A nanobody against a ubiquitin-like protein from Buttiauxella

The target was a ubiquitin-like domain-containing protein from an unclassified Buttiauxella, or possibly one domain of it: MQINFVDENDSEFSLDVESADTILNVKSRIADNTGVSIDRIRLVYNGKVLDEGLTLGVYNIADGATINIV

The starting binder was a nanobody: QVQLQESGGGLVQAGGSLRLSCAASGRTFSTITMGWFRQAPGKEREFVATIWVSSDRTYYTDSVKGRFTISRDNAKNTVYLQMNSLKPDDTAVYYCAALVIIYSSSGIREVETYWGQGTQVTVSS

Folding the sequences together gives this model.
């Protein structure tokens, strides 16, 4: 599925991910894409900070969703 | 600390409209988002809508898209939720929420959520 990411500067990009991917896996791919350290990446979806140990599926994040990077 | 005060709840018939307000006070200069959650009896608190302070980007849960509009007053630390075409399933306590950046003395960035006390919305059939 394709998920959109928006950072603090309103810059956007997308990643192709799976519902079984952990939030940590997603942060790792963002780090690879942007050069930003994983420790400096926090993901926010529907007003909640996403827990690294949980999956996109646990949060019911579906194709075309937008996740914000803080 | 951020303090959030909701208002505008009440009883309305199905198909009607209400406008909720949330005024923020205290240390609001580091606020990332303001938004609304709701909790119906016997259910978990669920996301309704959020607005990003820096960009005015808005996000909604699917069940309210096209019916609810979140907005913000730039001159006041106030967020609004315009609720149109209300349904009995919208009956809940509506909570204002703010995500705020907090920095440790070492400069480590943390995010905290602040909640209002809630305002009751009841939609009768």
């Amino acid at each position: 599925m394709q998920i959109n990411f928006v950072d603090e500067n309103d810059s956007e990009f997308s990643l192709d991910v799976e519902s079984a991917d952990t939030i940590l896996n997603v942060k790792s791919r963002i780090a690879d894409n942007t050069g930003v350290s994983i420790d400096r990446i926090r993901l926010v979806y529907n007003g909640k900070v996403l827990d690294e140990g949980l999956t996109l599926g646990v949060y019911n994040i579906a194709d075309g969703a937008t996740i914000n990077i803080v | 600390q951020v303090q959030l005060q909701e208002s505008g709840g009440g009883l309305v018939q199905a198909g009607g409209s209400l406008r909720l307000s949330c005024a923020a006070s205290g240390r609001t200069f580091s606020t990332i988002t303001m938004g609304w959650f709701r909790q119906a009896p016997g259910k978990e608190r669920e996301f309704v809508a959020t607005i990003w302070v820096s960009s005015d980007r808005t996000y909604y849960t699917d069940s309210v898209k096209g019916r609810f509009t979140i907005s913000r007053d730039n001159a006041k630390n106030t967020v609004y939720l315009q609720m149109n075409s209300l349904k009995p399933d919208d009956t809940a306590v509506y909570y204002c929420a703010a995500l705020v950046i907090i920095y440790s003395s070492s400069g480590i960035r943390e995010v905290e959520t602040y909640w209002g006390q809630g305002t009751q919305v009841t939609v009768s059939s």

The site lay on the target's strands and adjoining loops, where hydrophobic Val44, Val49 and Val70 were accompanied by polar Thr66 and Asn68, basic Arg42, and acidic Glu8, Asp10 and Glu12. Residues are numbered sequentially along each chain, without an antibody scheme. Each mutant was made from and compared with the parent sequence, the best design up to that point. All structures and outcomes were computed, and none was confirmed by experiment.

The first mutant carried T31I in CDR1, where Thr31 had no consistent contact with the target. It came out far ahead in the prediction and became the parent sequence. Ile31 had no consistent contact either, so the contacts do not explain the gain.

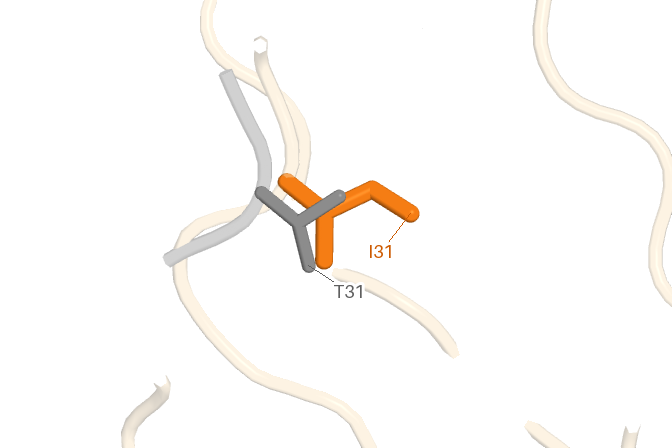
T31I is shown with the old side chain gray and the new one orange, and no target residue, blue in other close-ups, is near enough to appear. Only one of the repeated predictions is pictured each time, with dashes for its possible hydrogen bonds; only those that persist from model to model count as bonds in the text.

Next, W52F in CDR2 was paired with V111I in CDR3. Trp52 had rested on target Val44, Asn68 and Val70, and Val111 on target Arg42 and Val49. The pair was predicted to boost binding, and both swaps were kept. Phe52 gave up only Val70, while Ile111 held the same partners as before. Binder Thr50 also reached target Gly47, and binder Leu99 reached target Val49. A smaller ring and a longer aliphatic chain may have seated the surfaces more closely, though neither swap was tested alone.

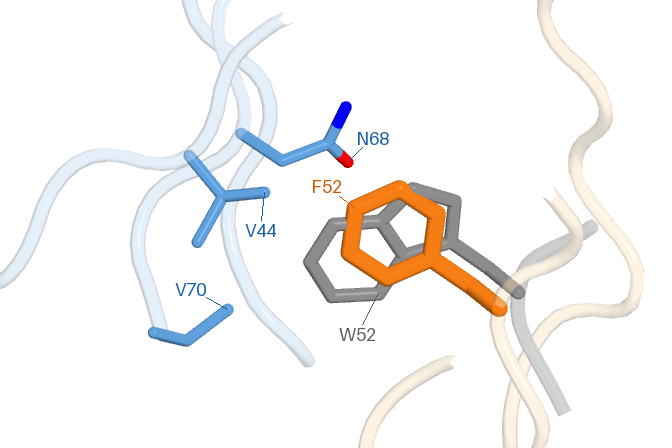
W52F is shown beside target Val44, Asn68 and Val70.

The swap Y59T replaced a CDR2 tyrosine that lay against target Thr66 and Asn68 and hydrogen-bonded to the latter. By the model, this mutant was far less likely to bind. Thr59 only grazed target Asn46, and binder Thr50 left target Gly47. Threonine has a hydroxyl too, but was probably too short to reach the tyrosine's partners.

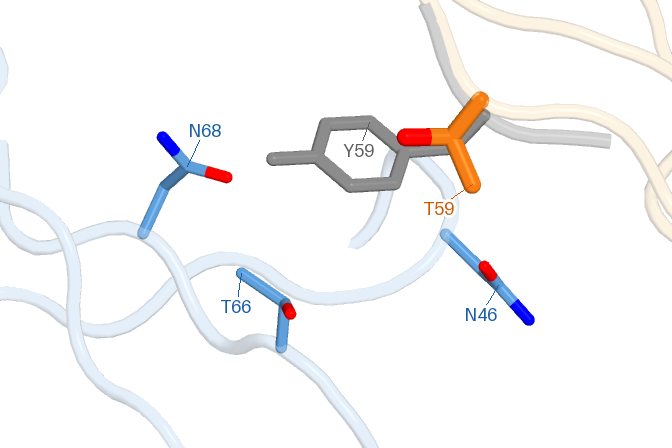
Y59T is shown with target Asn46, Thr66 and Asn68.

S55T, I101V and I108N came together. Ser55 in CDR2 had brushed target Asp10, while Ile101 and Ile108 in CDR3 had no lasting contacts. The mutant was predicted to bind better, and all three swaps entered the parent sequence. Thr55 settled against target Glu8 and Asp10, whereas Val101 and Asn108 still lacked regular partners. Binder Phe47, in the framework, gained target Gly47, and binder Ile111 gained target Val70. Threonine's added methyl may have improved the fit, but its share of the gain was not isolated.

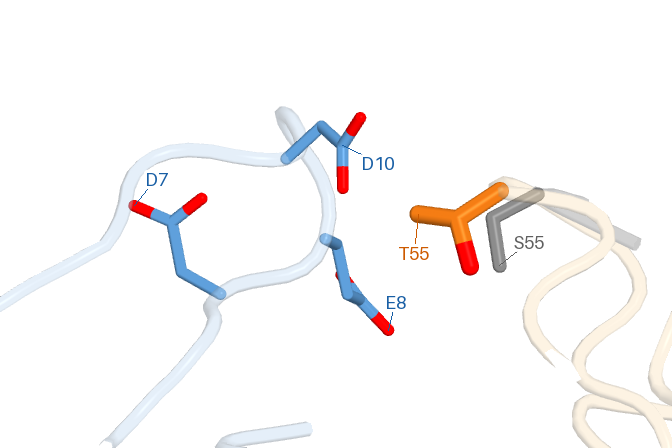
S55T is shown near target Asp7, Glu8 and Asp10.

Another mutant combined T50L, S54A and I111M. In CDR2, Thr50 had lightly touched target Gly47, as Ser54 had target Glu8, while Ile111 had covered target Arg42, Val49 and Val70. The prediction put it far behind. It could not be placed reliably on the target, so no contacts were available to explain the loss.

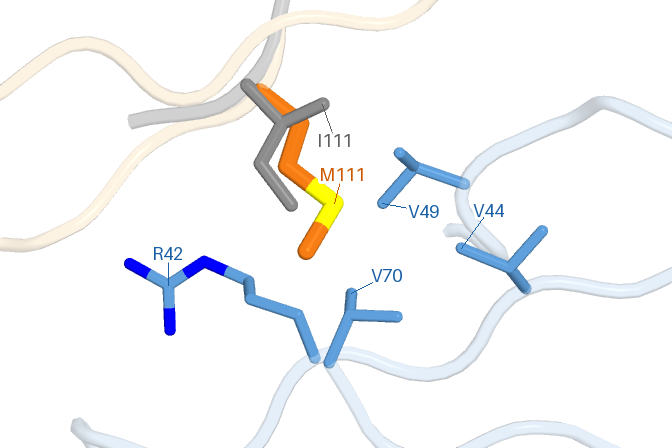
I111M is overlaid on the parent's pose with target Arg42, Val44, Val49 and Val70.

S54N and Y59W changed the serine near target Glu8 and the tyrosine on target Thr66 and Asn68. Together they were predicted to diminish binding sharply. Asn54 had no stable partner, and Trp59 kept only Thr66. Binder Thr55 lost target Asp10, and binder Arg109 lost its salt bridge to target Glu8. The bulkier ring, lacking tyrosine's hydroxyl, may have fitted Asn68 poorly, although Asn54 could also have contributed.

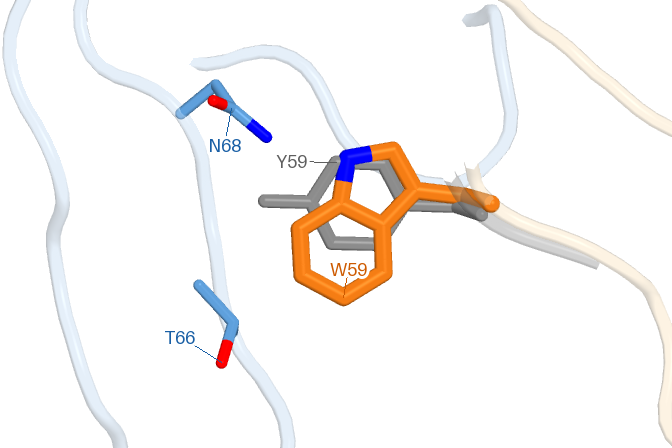
Y59W is shown against target Thr66 and Asn68.

The same serine and tyrosine, facing target Glu8 and target Thr66 and Asn68 respectively, then took the swaps S54K and Y59R. This mutant was predicted to bind much worse. Lys54 merely skimmed Glu8, forming no salt bridge despite the opposite charge. Arg59 turned to lie on target Tyr45 and hydrogen-bond with it and Asn46, while binder Phe47 lost target Gly47. The new bonds apparently did not make up for what was lost.

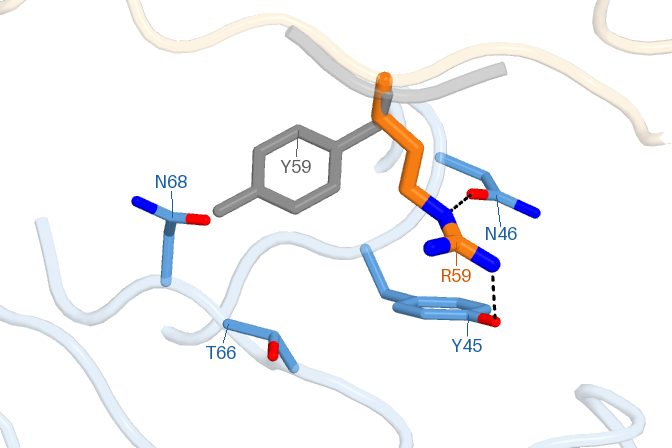
Y59R is shown with target Tyr45, Asn46, Thr66 and Asn68.

F52L, L99V and I111V each made a hydrophobic side chain smaller. Phe52 had touched target Val44 and Asn68, Leu99 in CDR3 had shared Val44, and Ile111 had met target Arg42, Val49 and Val70. The model rated the mutant far less likely to bind and found no dependable arrangement for it. Trimming all three may have left the target's valines poorly covered.

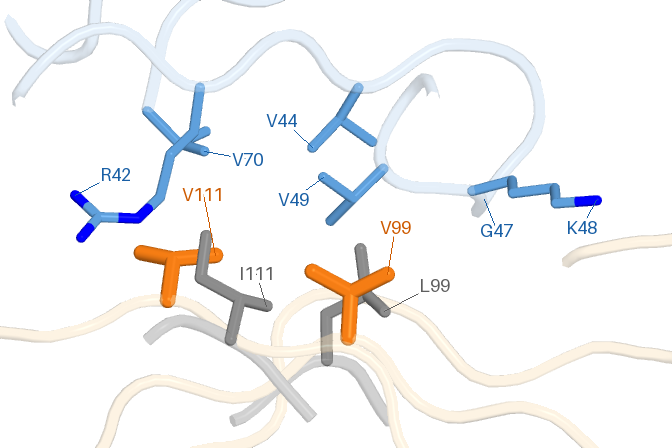
I111V and L99V are shown among target Arg42, Val44, Val49 and Val70.

T50Q, F52Y and Y59W all fell in CDR2, where Thr50 had grazed target Gly47, Phe52 had lain on target Val44 and Asn68, and Tyr59 had engaged target Thr66 and Asn68. The combination came out far behind in the prediction. Gln50 made only glancing contact with Val44 and Gly47. Tyr52 hydrogen-bonded to Asn68 and reached target Val70 but left Val44, and Trp59 kept both partners without the hydrogen bond. A bond to Asn68 from a new position thus seemed insufficient to offset the other changes.

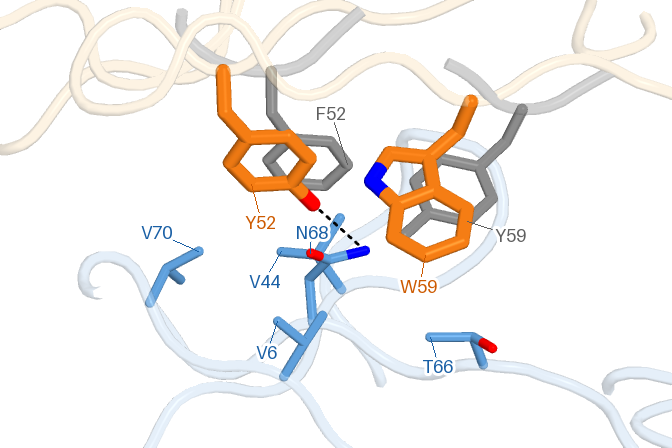
F52Y and Y59W are shown with target Val6, Val44, Thr66, Asn68 and Val70.

I32T, S54M and Y59N followed. Ile32 in CDR1 had leaned on target Val70, Ser54 had brushed target Glu8, and Tyr59 had covered target Thr66 and Asn68. Much worse binding was predicted, and the mutant's placement was uncertain. Exchanging two packing side chains for smaller polar ones was a plausible cause.

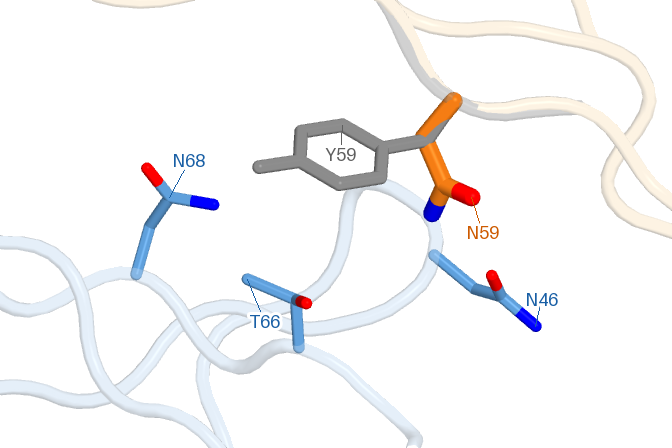
Y59N is overlaid on the parent's pose with target Asn46, Thr66 and Asn68.

The single swap T50Y put a ring where threonine had just reached target Gly47. It was predicted to diminish binding greatly. Tyr50 pressed on target Val44, Asn46 and Gly47, but binder Phe47 lost its contact with Gly47. The ring may have crowded this target loop, a reading consistent with the mutants carrying leucine or glutamine here, both also larger than threonine.

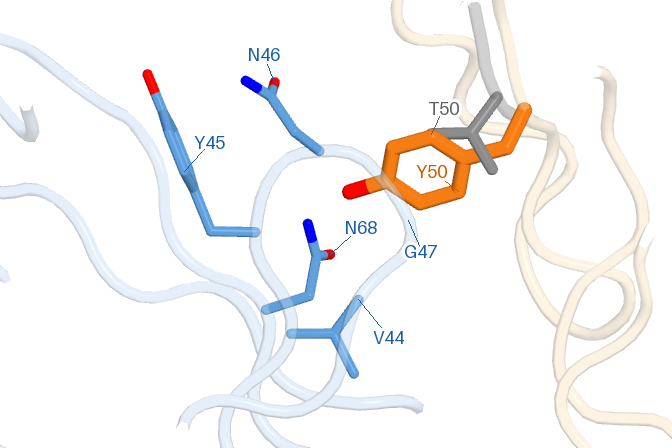
T50Y is shown beside target Val44, Tyr45, Asn46, Gly47 and Asn68.

Y59K was then paired with R109L. Tyr59 had lain on target Thr66 and Asn68. Arg109 in CDR3 had formed a salt bridge with target Glu8, a hydrogen bond through its own backbone to target Arg42, and another to the backbone of target Val70. The mutant was far less likely to bind, by the model, and no trustworthy complex emerged. Leucine cannot form the salt bridge, but losing the tyrosine might alone have accounted for the result.

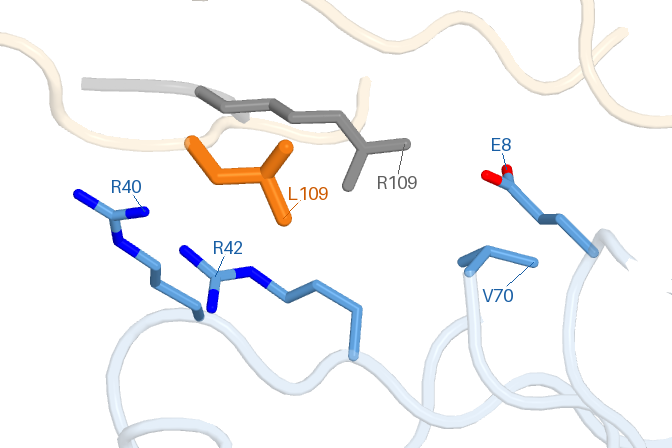
R109L is overlaid on the parent's pose with target Glu8, Arg40, Arg42 and Val70.

R57S replaced a CDR2 arginine that rested on target Val6 and formed salt bridges with target Asp10 and Glu12. The prediction placed this mutant far behind the parent sequence. Ser57 had no persistent contact, the binder shifted, and its Phe47 lost target Gly47. The long, positive side chain had probably anchored CDR2 to the acidic patch.

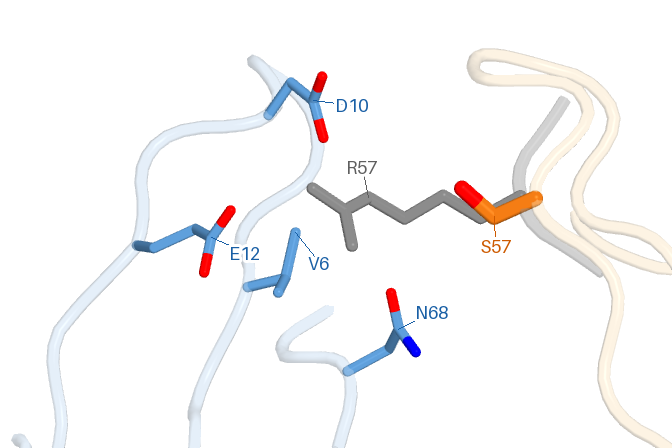
R57S is shown with target Val6, Asp10, Glu12 and Asn68.

I32K and Y59S altered the isoleucine on target Val70 and the tyrosine on target Thr66 and Asn68. The mutant was predicted to bind far worse, with its position on the target unresolved. A charge beside a valine may have been costly, but that could not be separated from the loss of the ring.

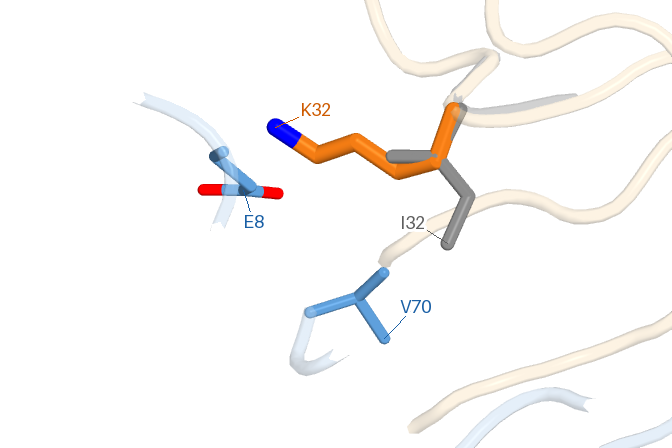
I32K is overlaid on the parent's pose with target Glu8 and Val70.

F52R, R57T and L99F were made together. Phe52 and Leu99 had shared target Val44, with Phe52 also on target Asn68, and Arg57 had held target Val6, Asp10 and Glu12. The swaps were predicted to diminish binding severely, and the model offered no reliable geometry. Removing a charge from the acidic patch while adding one near Val44 probably suited neither surface.

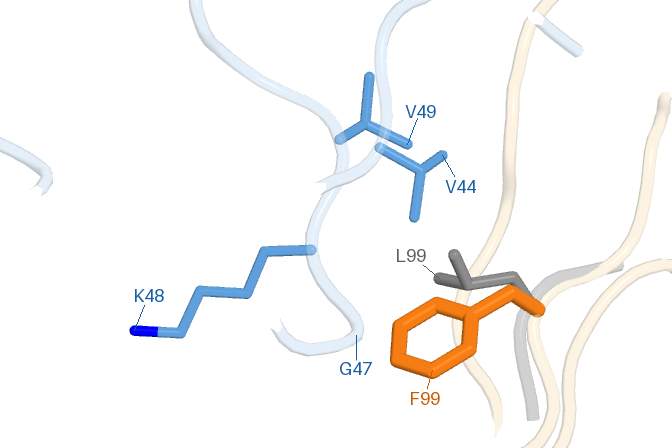
L99F is overlaid on the parent's pose with target Val44, Gly47, Lys48 and Val49.

F52L, T55R and R57K changed Phe52 on target Val44 and Asn68, Thr55 on target Glu8 and Asp10, and Arg57 on target Val6, Asp10 and Glu12. This mutant came out far behind in the prediction. Its pose was too uncertain to interpret, but extra positive charge near the acidic patch evidently did not compensate for the other changes.

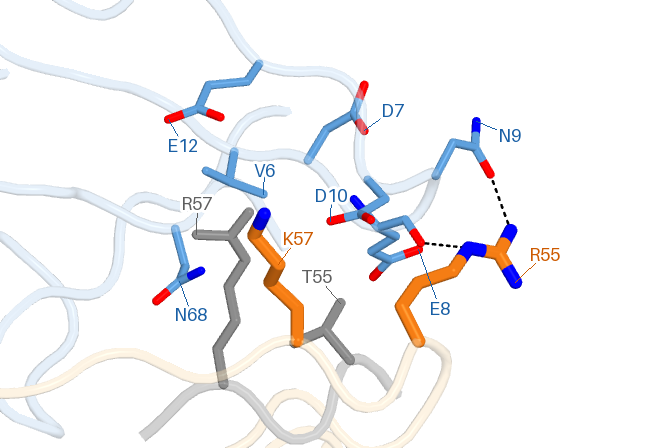
T55R and R57K are shown near target Val6, Glu8, Asp10 and Glu12.

The best design overall carried T31I, W52F, S55T, I101V, I108N and V111I. It had a confidently modelled interface and was predicted to bind far better than the starting nanobody.

Its sequence was: QVQLQESGGGLVQAGGSLRLSCAASGRTFSIITMGWFRQAPGKEREFVATIFVSTDRTYYTDSVKGRFTISRDNAKNTVYLQMNSLKPDDTAVYYCAALVVIYSSSGNREIETYWGQGTQVTVSS

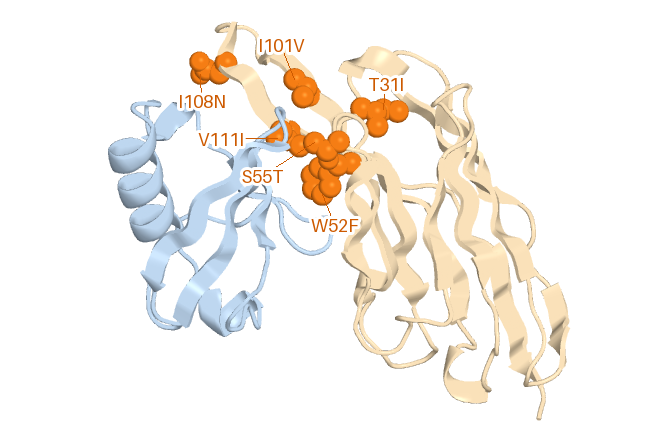
The final complex is shown with the target pale blue, the binder pale orange and the side chains that differ from the start as orange spheres.

For this target, the predictions favored a binder with hydrophobic side chains over the valines: Ile32 on target Val70, Phe52 and Leu99 on target Val44, and Ile111 on target Val49 and Val70. Framework Phe37 and Phe47 covered the target loop from Asn46 to Lys48. Single swaps gave the clearest support to binder Tyr59, which offered a ring and a hydrogen bond to target Asn68, and binder Arg57, which paired with target Asp10 and Glu12. Binder Thr55 and Arg109 also met the acidic patch, though their roles were not isolated, and Ile31 was favored without an evident contact. The predictions argued against replacing binder Tyr59 or Arg57 and against bulk at position 50. Less directly, they disfavored shrinking several hydrophobic side chains at once or placing charges against the target's valines.